Scientist: The target is 6-phosphogluconate dehydrogenase from Gammaproteobacteria, with this sequence: MIKTTDNIHFIGLGNMGFPMAGHLANAGFNVSVFNRTPSKSSNWLENFSGTALSTPTANIESSNVVILCVSKDEDVRELLTGDNGIIFKLSANTVIIDHSTTSAQLAIEMASAASEYGCFYVDAPVSGGQQGAINGQLSLMVGCPAEVFKQVQTATAPYTKAIVHMGPVGSGQKTKMVNQICVAGLIEALAEGLFFAEQAGLDTQKVMDVVSQGAASSWQLVNRHKTMIAGEYEHGFAVDLMQKDLAICLQEASELKIELPATRAVSGFYADLQANQLGHCDTSALLLRLQKRKSAG

The starting design is an 85-residue minibinder: SSSEEELEELEFQREQLEDNLEARMVLFEDRVEEFAEVLNSGDFDEASMKRMQKIIKNIVNLLNQIIEVLEELQEVEEEEEELEE

Predicted complex (target, then binder):
């Protein structure tokens, strides 16, 4: 059973990882943090108790839990199994909890590598965004062997509100893919609806007030319509990040020999935004895409 | 959705909140045990007093989170009762 006196290595102090590691420290865990950009670790120590590591592997054999919150497949693979990979220095029975959004195949590959050293790799992608991370209210979608799920639940409790065991390793990432497919479709539909209302001469705020009361409502509608109407996109979840996730979805669809035509179309629309230097914008910038195409034609 | 589907969603939420409560109680009890160990050591120097203060801050944080979970559980139970009537 995990205890607050256990040592945790937390690797990756981006917008999500920074507050997550903070919640662990505030709950009393002995947290050692690492980030490729050392100033992130220094800033973290200004806010929370713990240790900043000079390398991701420093003193790692003393930790029972290693938590990763990094960006993509290549980052995880290099970190765990690269030349100076973490996996080669772990004590047996260590649990690696990976909150990164990656392919399911990467997760299966890392689990196989970890098992050779008597360790467990867990894919646990999150939902709730940066605000959910700050509030300690994230939802976890977990792929792992059943025997380690309770340990994952206890270790992550300080920053989670909900945790669901989705199945074996890889199931968490596949569940995240479903989430991203749905979000992309919803925000594109919202963008088209708002664009139509705008071009039809309707009061877009009144339209959204009415539509939000019914079956067409969604988190995306409620939380994005005002900024979309105002033309504001310097917030939220970046187009570049969503496009990375949709590429994973489309690759998985190809391997399953299924078609995701709406997802493919939306991926193309996000590629248009990236080609116009708008990859940093919130995913709702799909409306801006429609507005710019009309002006050009 | 039907009343049965709504009740099933609330049951899932309640189970998640109960599991979260249990996990936070485990952490809370662990922090209380460490506090007791430091107190029972009989060392009241400045370092021991600072350590006890840090443990108490951890306990306060955990208790605040537990209160939030209990409030959410109460809301779920009230909604379940409304649907069952």
């Amino acid at each position: 059973m995990i205890k607050t006196t256990d040592n945790i290595h937390f690797i990756g102090l981006g917008n999500m990882g920074f507050p997550m590691a903070g919640h662990l420290a505030n709950a009393g865990f002995n947290v050692s943090v690492f980030n490729r950009t050392p100033s992130k670790s220094s800033n973290w120590l200004e806010n929370f108790s713990g240790t900043a590591l000079s390398t991701p592997t420093a003193n790692i054999e003393s930790s029972n839990v290693v938590i990763l919150c990094v960006s993509k497949d290549e980052d995880v693979r290099e970190l765990l199994t690269g030349d100076n990979g973490i996996i080669f220095k772990l004590s047996a029975n260590t649990v690696i909890i990976d909150h990164s959004t990656t392919s399911a195949q990467l997760a299966i590959e890392m689990a196989s590598a970890a098992s050779e050293y008597g360790c467990f790799y867990v894919d646990a992608p999150v939902s709730g965004g940066q605000q959910g991370a700050i509030n300690g209210q994230l939802s976890l979608m977990v792929g792992c062997p059943a025997e380690v799920f309770k340990q994952v639940q206890t270790a992550t409790a300080p920053y989670t509100k909900a945790i669901v065991h989705m199945g074996p390793v890889g199931s968490g990432q596949k569940t995240k893919m479903v989430n991203q497919i749905c979000v992309a479709g919803l925000i594109e539909a919202l963008a088209e609806g708002l664009f139509f209302a705008e071009q039809a001469g309707l009061d877009t705020q009144k339209v959204m007030d009415v539509v939000s009361q019914g079956a067409a409502s969604s988190w995306q509608l409620v939380n994005r319509h005002k900024t979309m109407i105002a033309g504001e996109y310097e917030h939220g979840f970046a187009v570049d990040l969503m496009q990375k996730d949709l590429a994973i979805c489309l690759q998985e669809a190809s391997e399953l020999k299924i078609e995701l035509p709406a997802t493919r179309a939306v991926s193309g629309f996000y590629a248009d935004l990236q080609a116009n230097q708008l990859g940093h914008c919130d995913t709702s910038a799909l409306l801006l895409r429609l507005q710019k195409r009309k002006s050009a034609g | 959705s039907s009343s049965e589907e709504e009740l099933e969603e609330l049951e899932f939420q309640r189970e998640q909140l109960e599991d979260n409560l249990e996990a936070r109680m485990v952490l809370f009890e662990d922090r209380v045990e460490e506090f007791a160990e430091v107190l029972n050591s009989g060392d009241f120097d400045e370092a021991s007093m600072k350590r006890m203060q840090k443990i108490i801050k951890n306990i306060v944080n955990l208790l605040n989170q537990i209160i939030e979970v209990l409030e959410e559980l109460q809301e779920v139970e009230e909604e379940e009762e409304e649907l069952e009537e």

Which site are we looking at?

Colleague: On the target, it takes in a helix and loop from His23 to Phe29, a helix and loop from Lys150 to Lys161, and the strand from Ala162 to Val164, along with residues such as Asp6 and Ser49. All structures and verdicts on binding here come from computation, not experiment. The starting design has no reliably predicted position on the target.

Scientist: What does D30S do, in the binder's first helix?

Colleague: It ranks worse. Serine removes a negative charge and shortens the side chain, but neither version docks convincingly, so there are no contacts to explain the drop. The starting design remains the parent sequence.

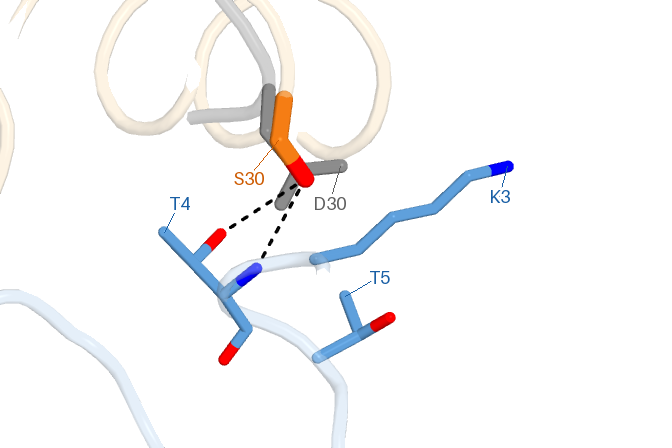
Replacement D30S near the target's Lys3, Thr4 and Thr5, with the old side chain gray, the new one orange and target residues blue. Only one of the repeated predictions is pictured each time, with dashes for its possible hydrogen bonds; the text goes by what most predictions agree on, which may be fewer bonds.

Scientist: And N20I, in the same helix?

Colleague: That candidate ranks better and becomes the parent sequence. With Asn20 the binder's placement is uncertain; now it settles, with Ile20 against the target's Lys161. Lysine has a long hydrocarbon stem beneath its charge, which plausibly suits a nonpolar neighbor. Isoleucine also tends to sit in a helix more comfortably than asparagine does.

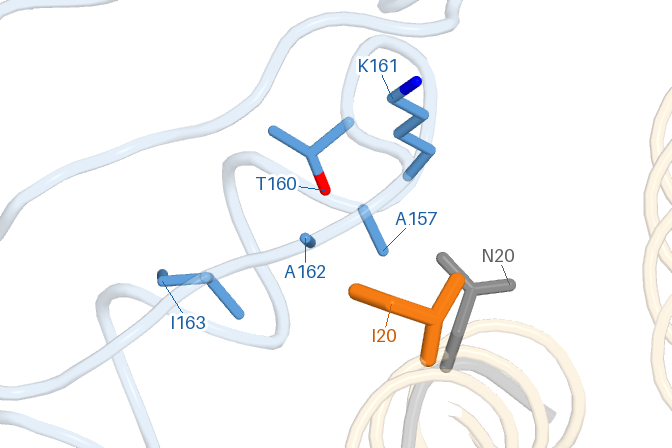
Replacement N20I with the target's Ala157 and Thr160 to Ile163.

Scientist: Back at position 30, how does D30A fare?

Colleague: It ranks better, and we carry it forward. In the parent sequence, Asp30 rests against the target's Lys3 and Thr4 and hydrogen-bonds to both the backbone and side chain of Thr4. Ala30 keeps no lasting contact, so the gain isn't explained by anything it touches. Alanine favors helices more than aspartate or serine, which may be the reason, although serine was tried in a different background.

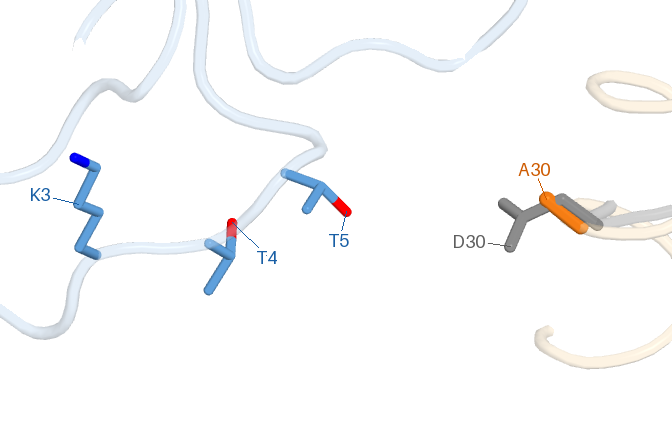
Replacement D30A with the target's Lys3, Thr4 and Thr5.

Scientist: What about Q16Y, also in the first helix?

Colleague: Far worse, so the parent sequence stands. The binder's Gln16 hydrogen-bonds to the backbone of the target's Ile163, and with tyrosine there is no longer a credible docked structure. A slim, flexible amide is a natural partner for a strand's backbone, and a rigid ring probably can't reproduce that geometry.

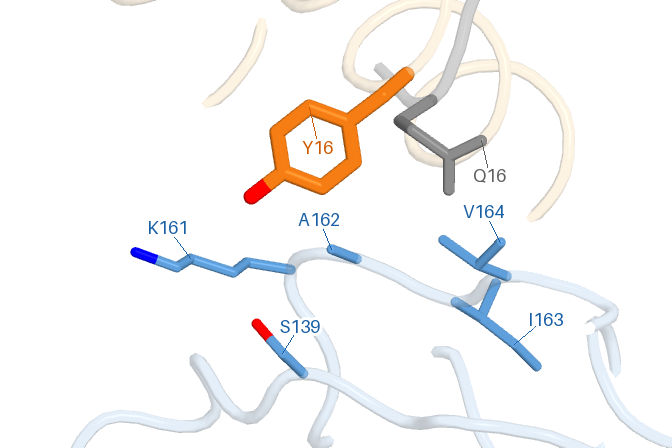
Replacement Q16Y with the target's Ser139 and Lys161 to Val164.

Scientist: How does R24Y compare, two helical turns along?

Colleague: This candidate also ranks far worse and is dropped. The binder's Arg24 hydrogen-bonds to the backbone of the target's Ala157 and Thr160, where a helix runs into a loop. With Tyr24 the whole placement becomes uncertain. The ring may fit badly here, but without a dependable structure that is only an inference.

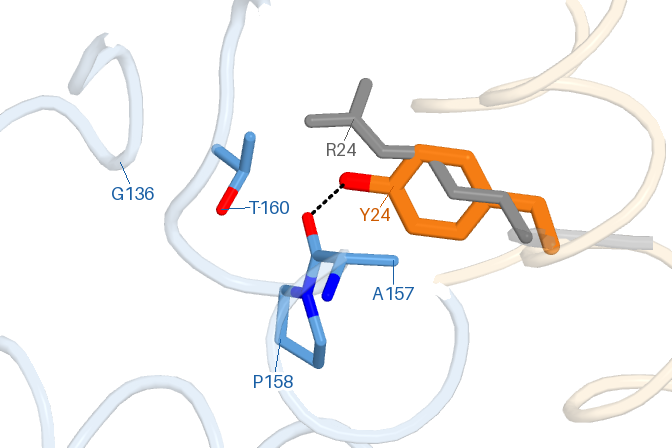
Replacement R24Y with the target's Gly136, Ala157, Pro158 and Thr160.

Scientist: What happens with Q16W?

Colleague: It falls far below the parent sequence. As with tyrosine, the binder loses its defined position, and with it the bond from Gln16 to the target's Ile163 backbone. Tryptophan has a hydrogen-bond donor, but it is fixed in a large ring system, seemingly a poor match for this strand. Gln16 stays.

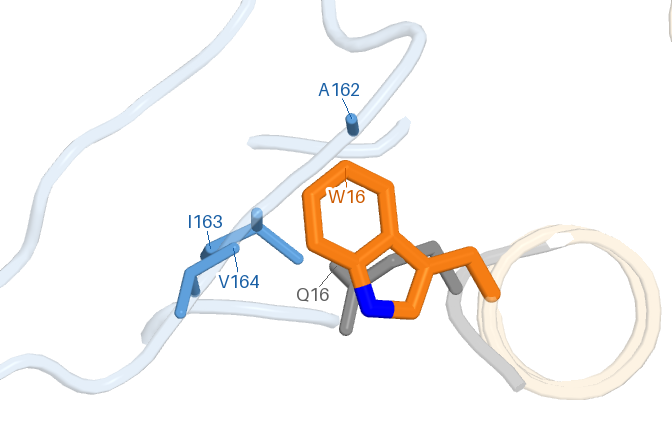
Replacement Q16W with the target's Ala162, Ile163 and Val164.

Scientist: And D19I, in the first helix?

Colleague: The ranking improves, making this the parent sequence. Asp19 only grazes the target's Gln153, whereas Ile19 packs against it. Other binder residues gain too: Gln16 now lies against the target's Ala162, and Ile20 reaches Thr160. Trading a little-used charge for a nonpolar side chain appears to seat this stretch of helix more snugly.

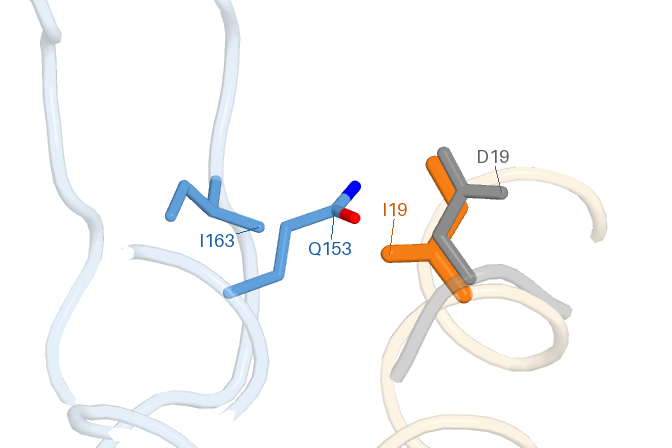
Replacement D19I with the target's Gln153 and Ile163.

Scientist: In the binder's second helix, what does N61Y do?

Colleague: It ranks better, and the parent sequence now includes it. Asn61 touches the target's Asn26 and hydrogen-bonds to its backbone. Tyr61 gives up that bond but forms one with the target's His23, while lying across Asn26 and Ala27. The binder's Gln65 also comes to rest on the target's Pro158. Tyrosine's broad ring and distant hydroxyl probably let it cover this helix surface and reach a polar partner at once.

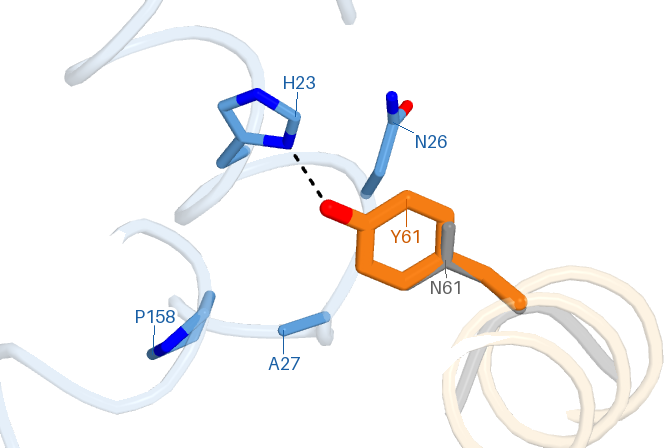
Replacement N61Y with the target's His23, Asn26, Ala27 and Pro158.

Scientist: How does R24L turn out?

Colleague: It ranks about level, so we keep Arg24. Leucine cannot make arginine's hydrogen bonds to the target's Ala157 and Thr160 backbone, but it packs against Ala157. Meanwhile the binder's Tyr61 gains a bond to the target's Pro158 backbone, and Gln65 loses its packing on that proline. These changes may cancel. Arginine's bonds evidently aren't indispensable, which suggests that tyrosine's trouble here was its bulk or shape.

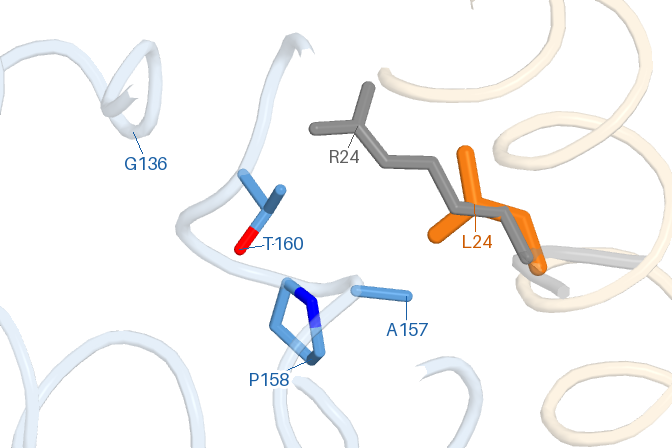
Replacement R24L with the target's Gly136, Ala157, Pro158 and Thr160.

Scientist: What about its neighbor, with A23I?

Colleague: That ranks worse and isn't kept. The binder's Ala23 just brushes the target's Gln153, Thr154 and Ala157. Ile23 packs on Gln153 and Ala157, and Ile20 gains contact with Ala157 and Ile163. However, Ile19 comes off Gln153, Ile20 comes off Thr160, and the binder's Glu22 loses its salt bridge to the target's Lys150. The larger side chain seems to shift the helix, costing more than it adds.

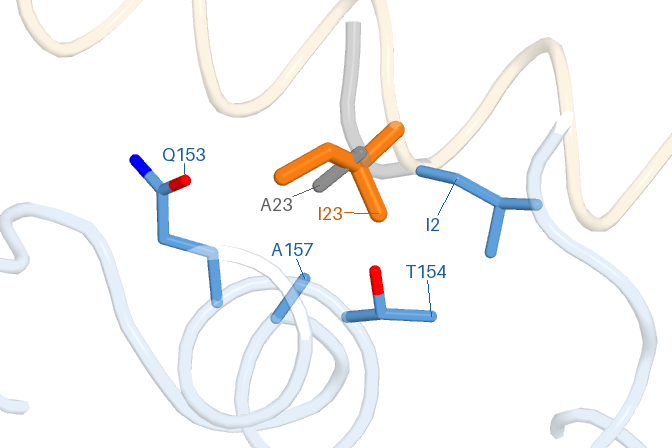
Replacement A23I with the target's Ile2, Gln153, Thr154 and Ala157.

Scientist: And Q16R?

Colleague: It ranks below the parent sequence, so glutamine stays. Arg16 lies against the target's Val164 in place of Gln16's packing on Ala162 and bond to the Ile163 backbone. The binder's Phe12 loses its own contact with Val164, and a new bond from Tyr61 to the target's Pro158 backbone apparently doesn't compensate. Taken with the aromatic candidates, this suggests that glutamine's size and amide suit the strand better than bigger side chains do.

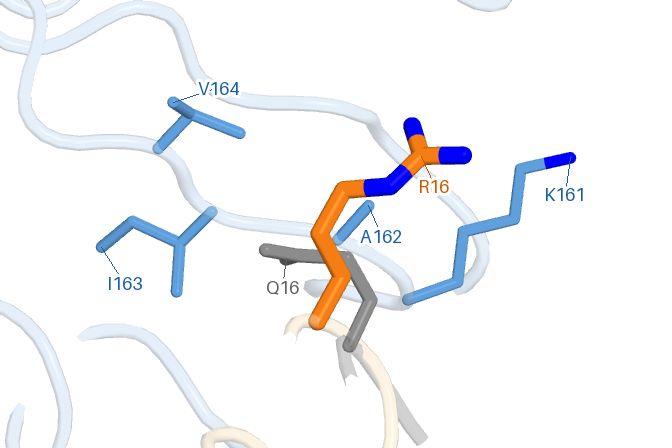
Replacement Q16R with the target's Lys161 to Val164.

Scientist: What comes of L27R, in the first helix?

Colleague: It ranks far worse, and Leu27 remains. The binder's leucine nestles among the target's Phe29, Thr154 and Pro158. Arg27 still touches Phe29, and adds a salt bridge to Asp6 and hydrogen bonds to the backbone of Ala27 and Gly28, all on the target. But it leaves Thr154 and Pro158, and the binder's Gln65 stops packing on Pro158 too. Filling this largely nonpolar patch likely matters more than polar bonds at its rim.

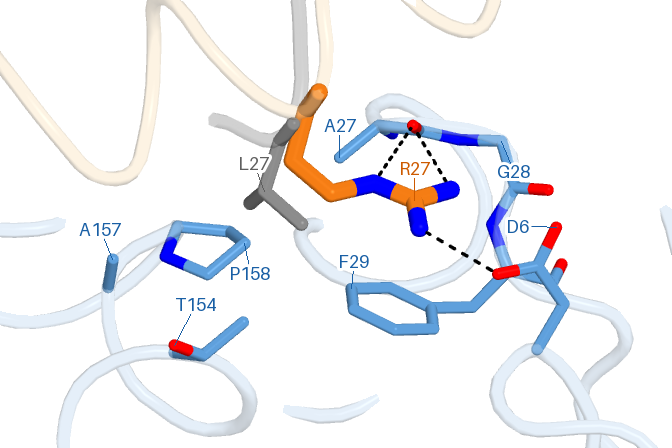
Replacement L27R with the target's Asp6, Ala27, Gly28, Phe29, Thr154, Ala157 and Pro158.

Scientist: How about K54Q, in the second helix?

Colleague: The ranking is essentially unchanged, and so is the parent sequence. Lysine and glutamine alike only skim the target's Ser49. This position is at the fringe of the interface, where the charge seems to matter little.

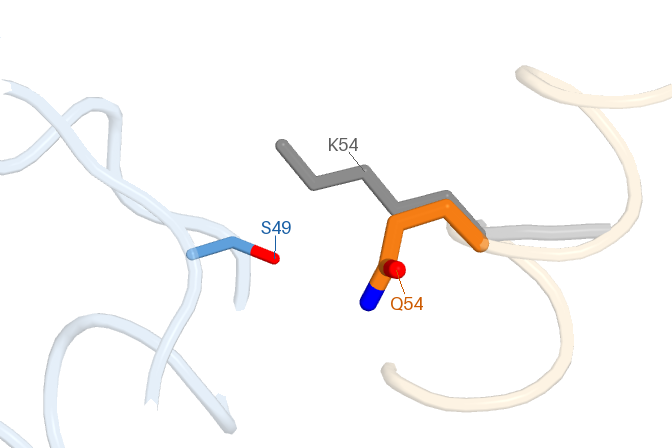
Replacement K54Q with the target's Ser49.

Scientist: And Y61V?

Colleague: Valine ranks worse, so tyrosine stays. Val61 still touches the target's Asn26 but loses the hydrogen bond to His23 and the packing on Ala27, while the binder's Gln65 no longer packs on Pro158. Like asparagine, valine is probably too short to span this surface.

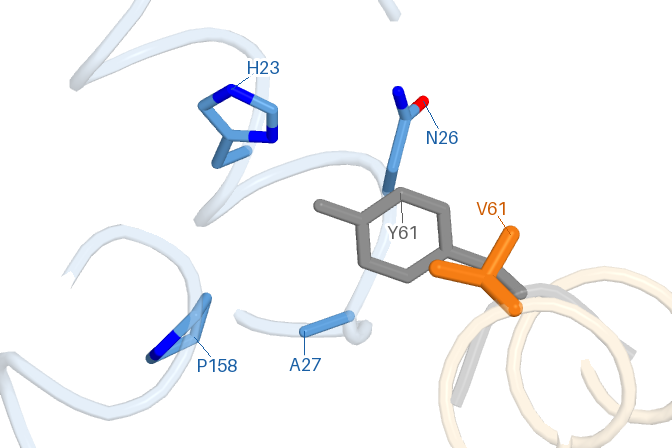
Replacement Y61V with the target's His23, Asn26, Ala27 and Pro158.

Scientist: Which design comes out best overall?

Colleague: The one carrying D19I+N20I+D30A+N61Y. It ranks far better than the start and has a confidently predicted interface. Its sequence is: SSSEEELEELEFQREQLEIILEARMVLFEARVEEFAEVLNSGDFDEASMKRMQKIIKNIVYLLNQIIEVLEELQEVEEEEEELEE

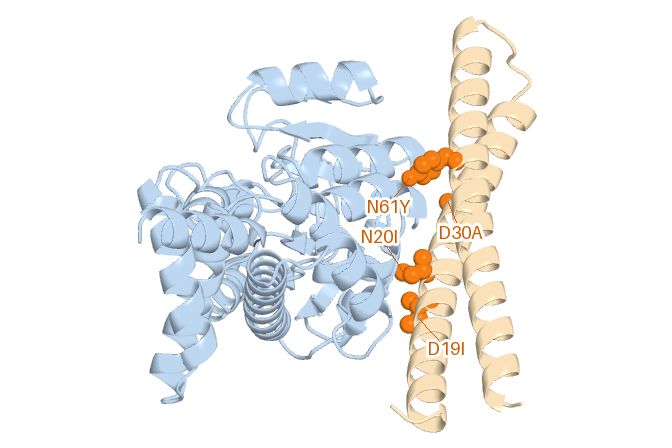
The whole final complex, with the target pale blue, the binder pale orange and the side chains that differ from the start as orange spheres.

Scientist: So what does this target want from a binder?

Colleague: On the binder's first helix, the predictions favor nonpolar side chains at 19 and 20, against the target's Gln153, Thr160 and Lys161, and leucine at 27, among Phe29, Thr154 and Pro158. They favor glutamine at 16, bonded to the target's Ile163 backbone, and alanine at 23 and 30. Position 24 accepts arginine or leucine. The model also has the binder's Phe12 on Val164, and salt bridges from its Glu22 and Arg31 to the target's Lys150 and Asp6, though none of those positions was varied.

On the second helix, they favor tyrosine at 61, reaching the target's His23 across Asn26 and Ala27. The binder's Asn58, Leu62 and Gln65, also unvaried, add contacts with the target's Asn26 to Gly28 and Pro158.

They argue against aromatic rings or arginine at 16, tyrosine at 24, extra bulk at 23, arginine at 27 and a short side chain at 61. A new contact is best judged alongside whatever it displaces.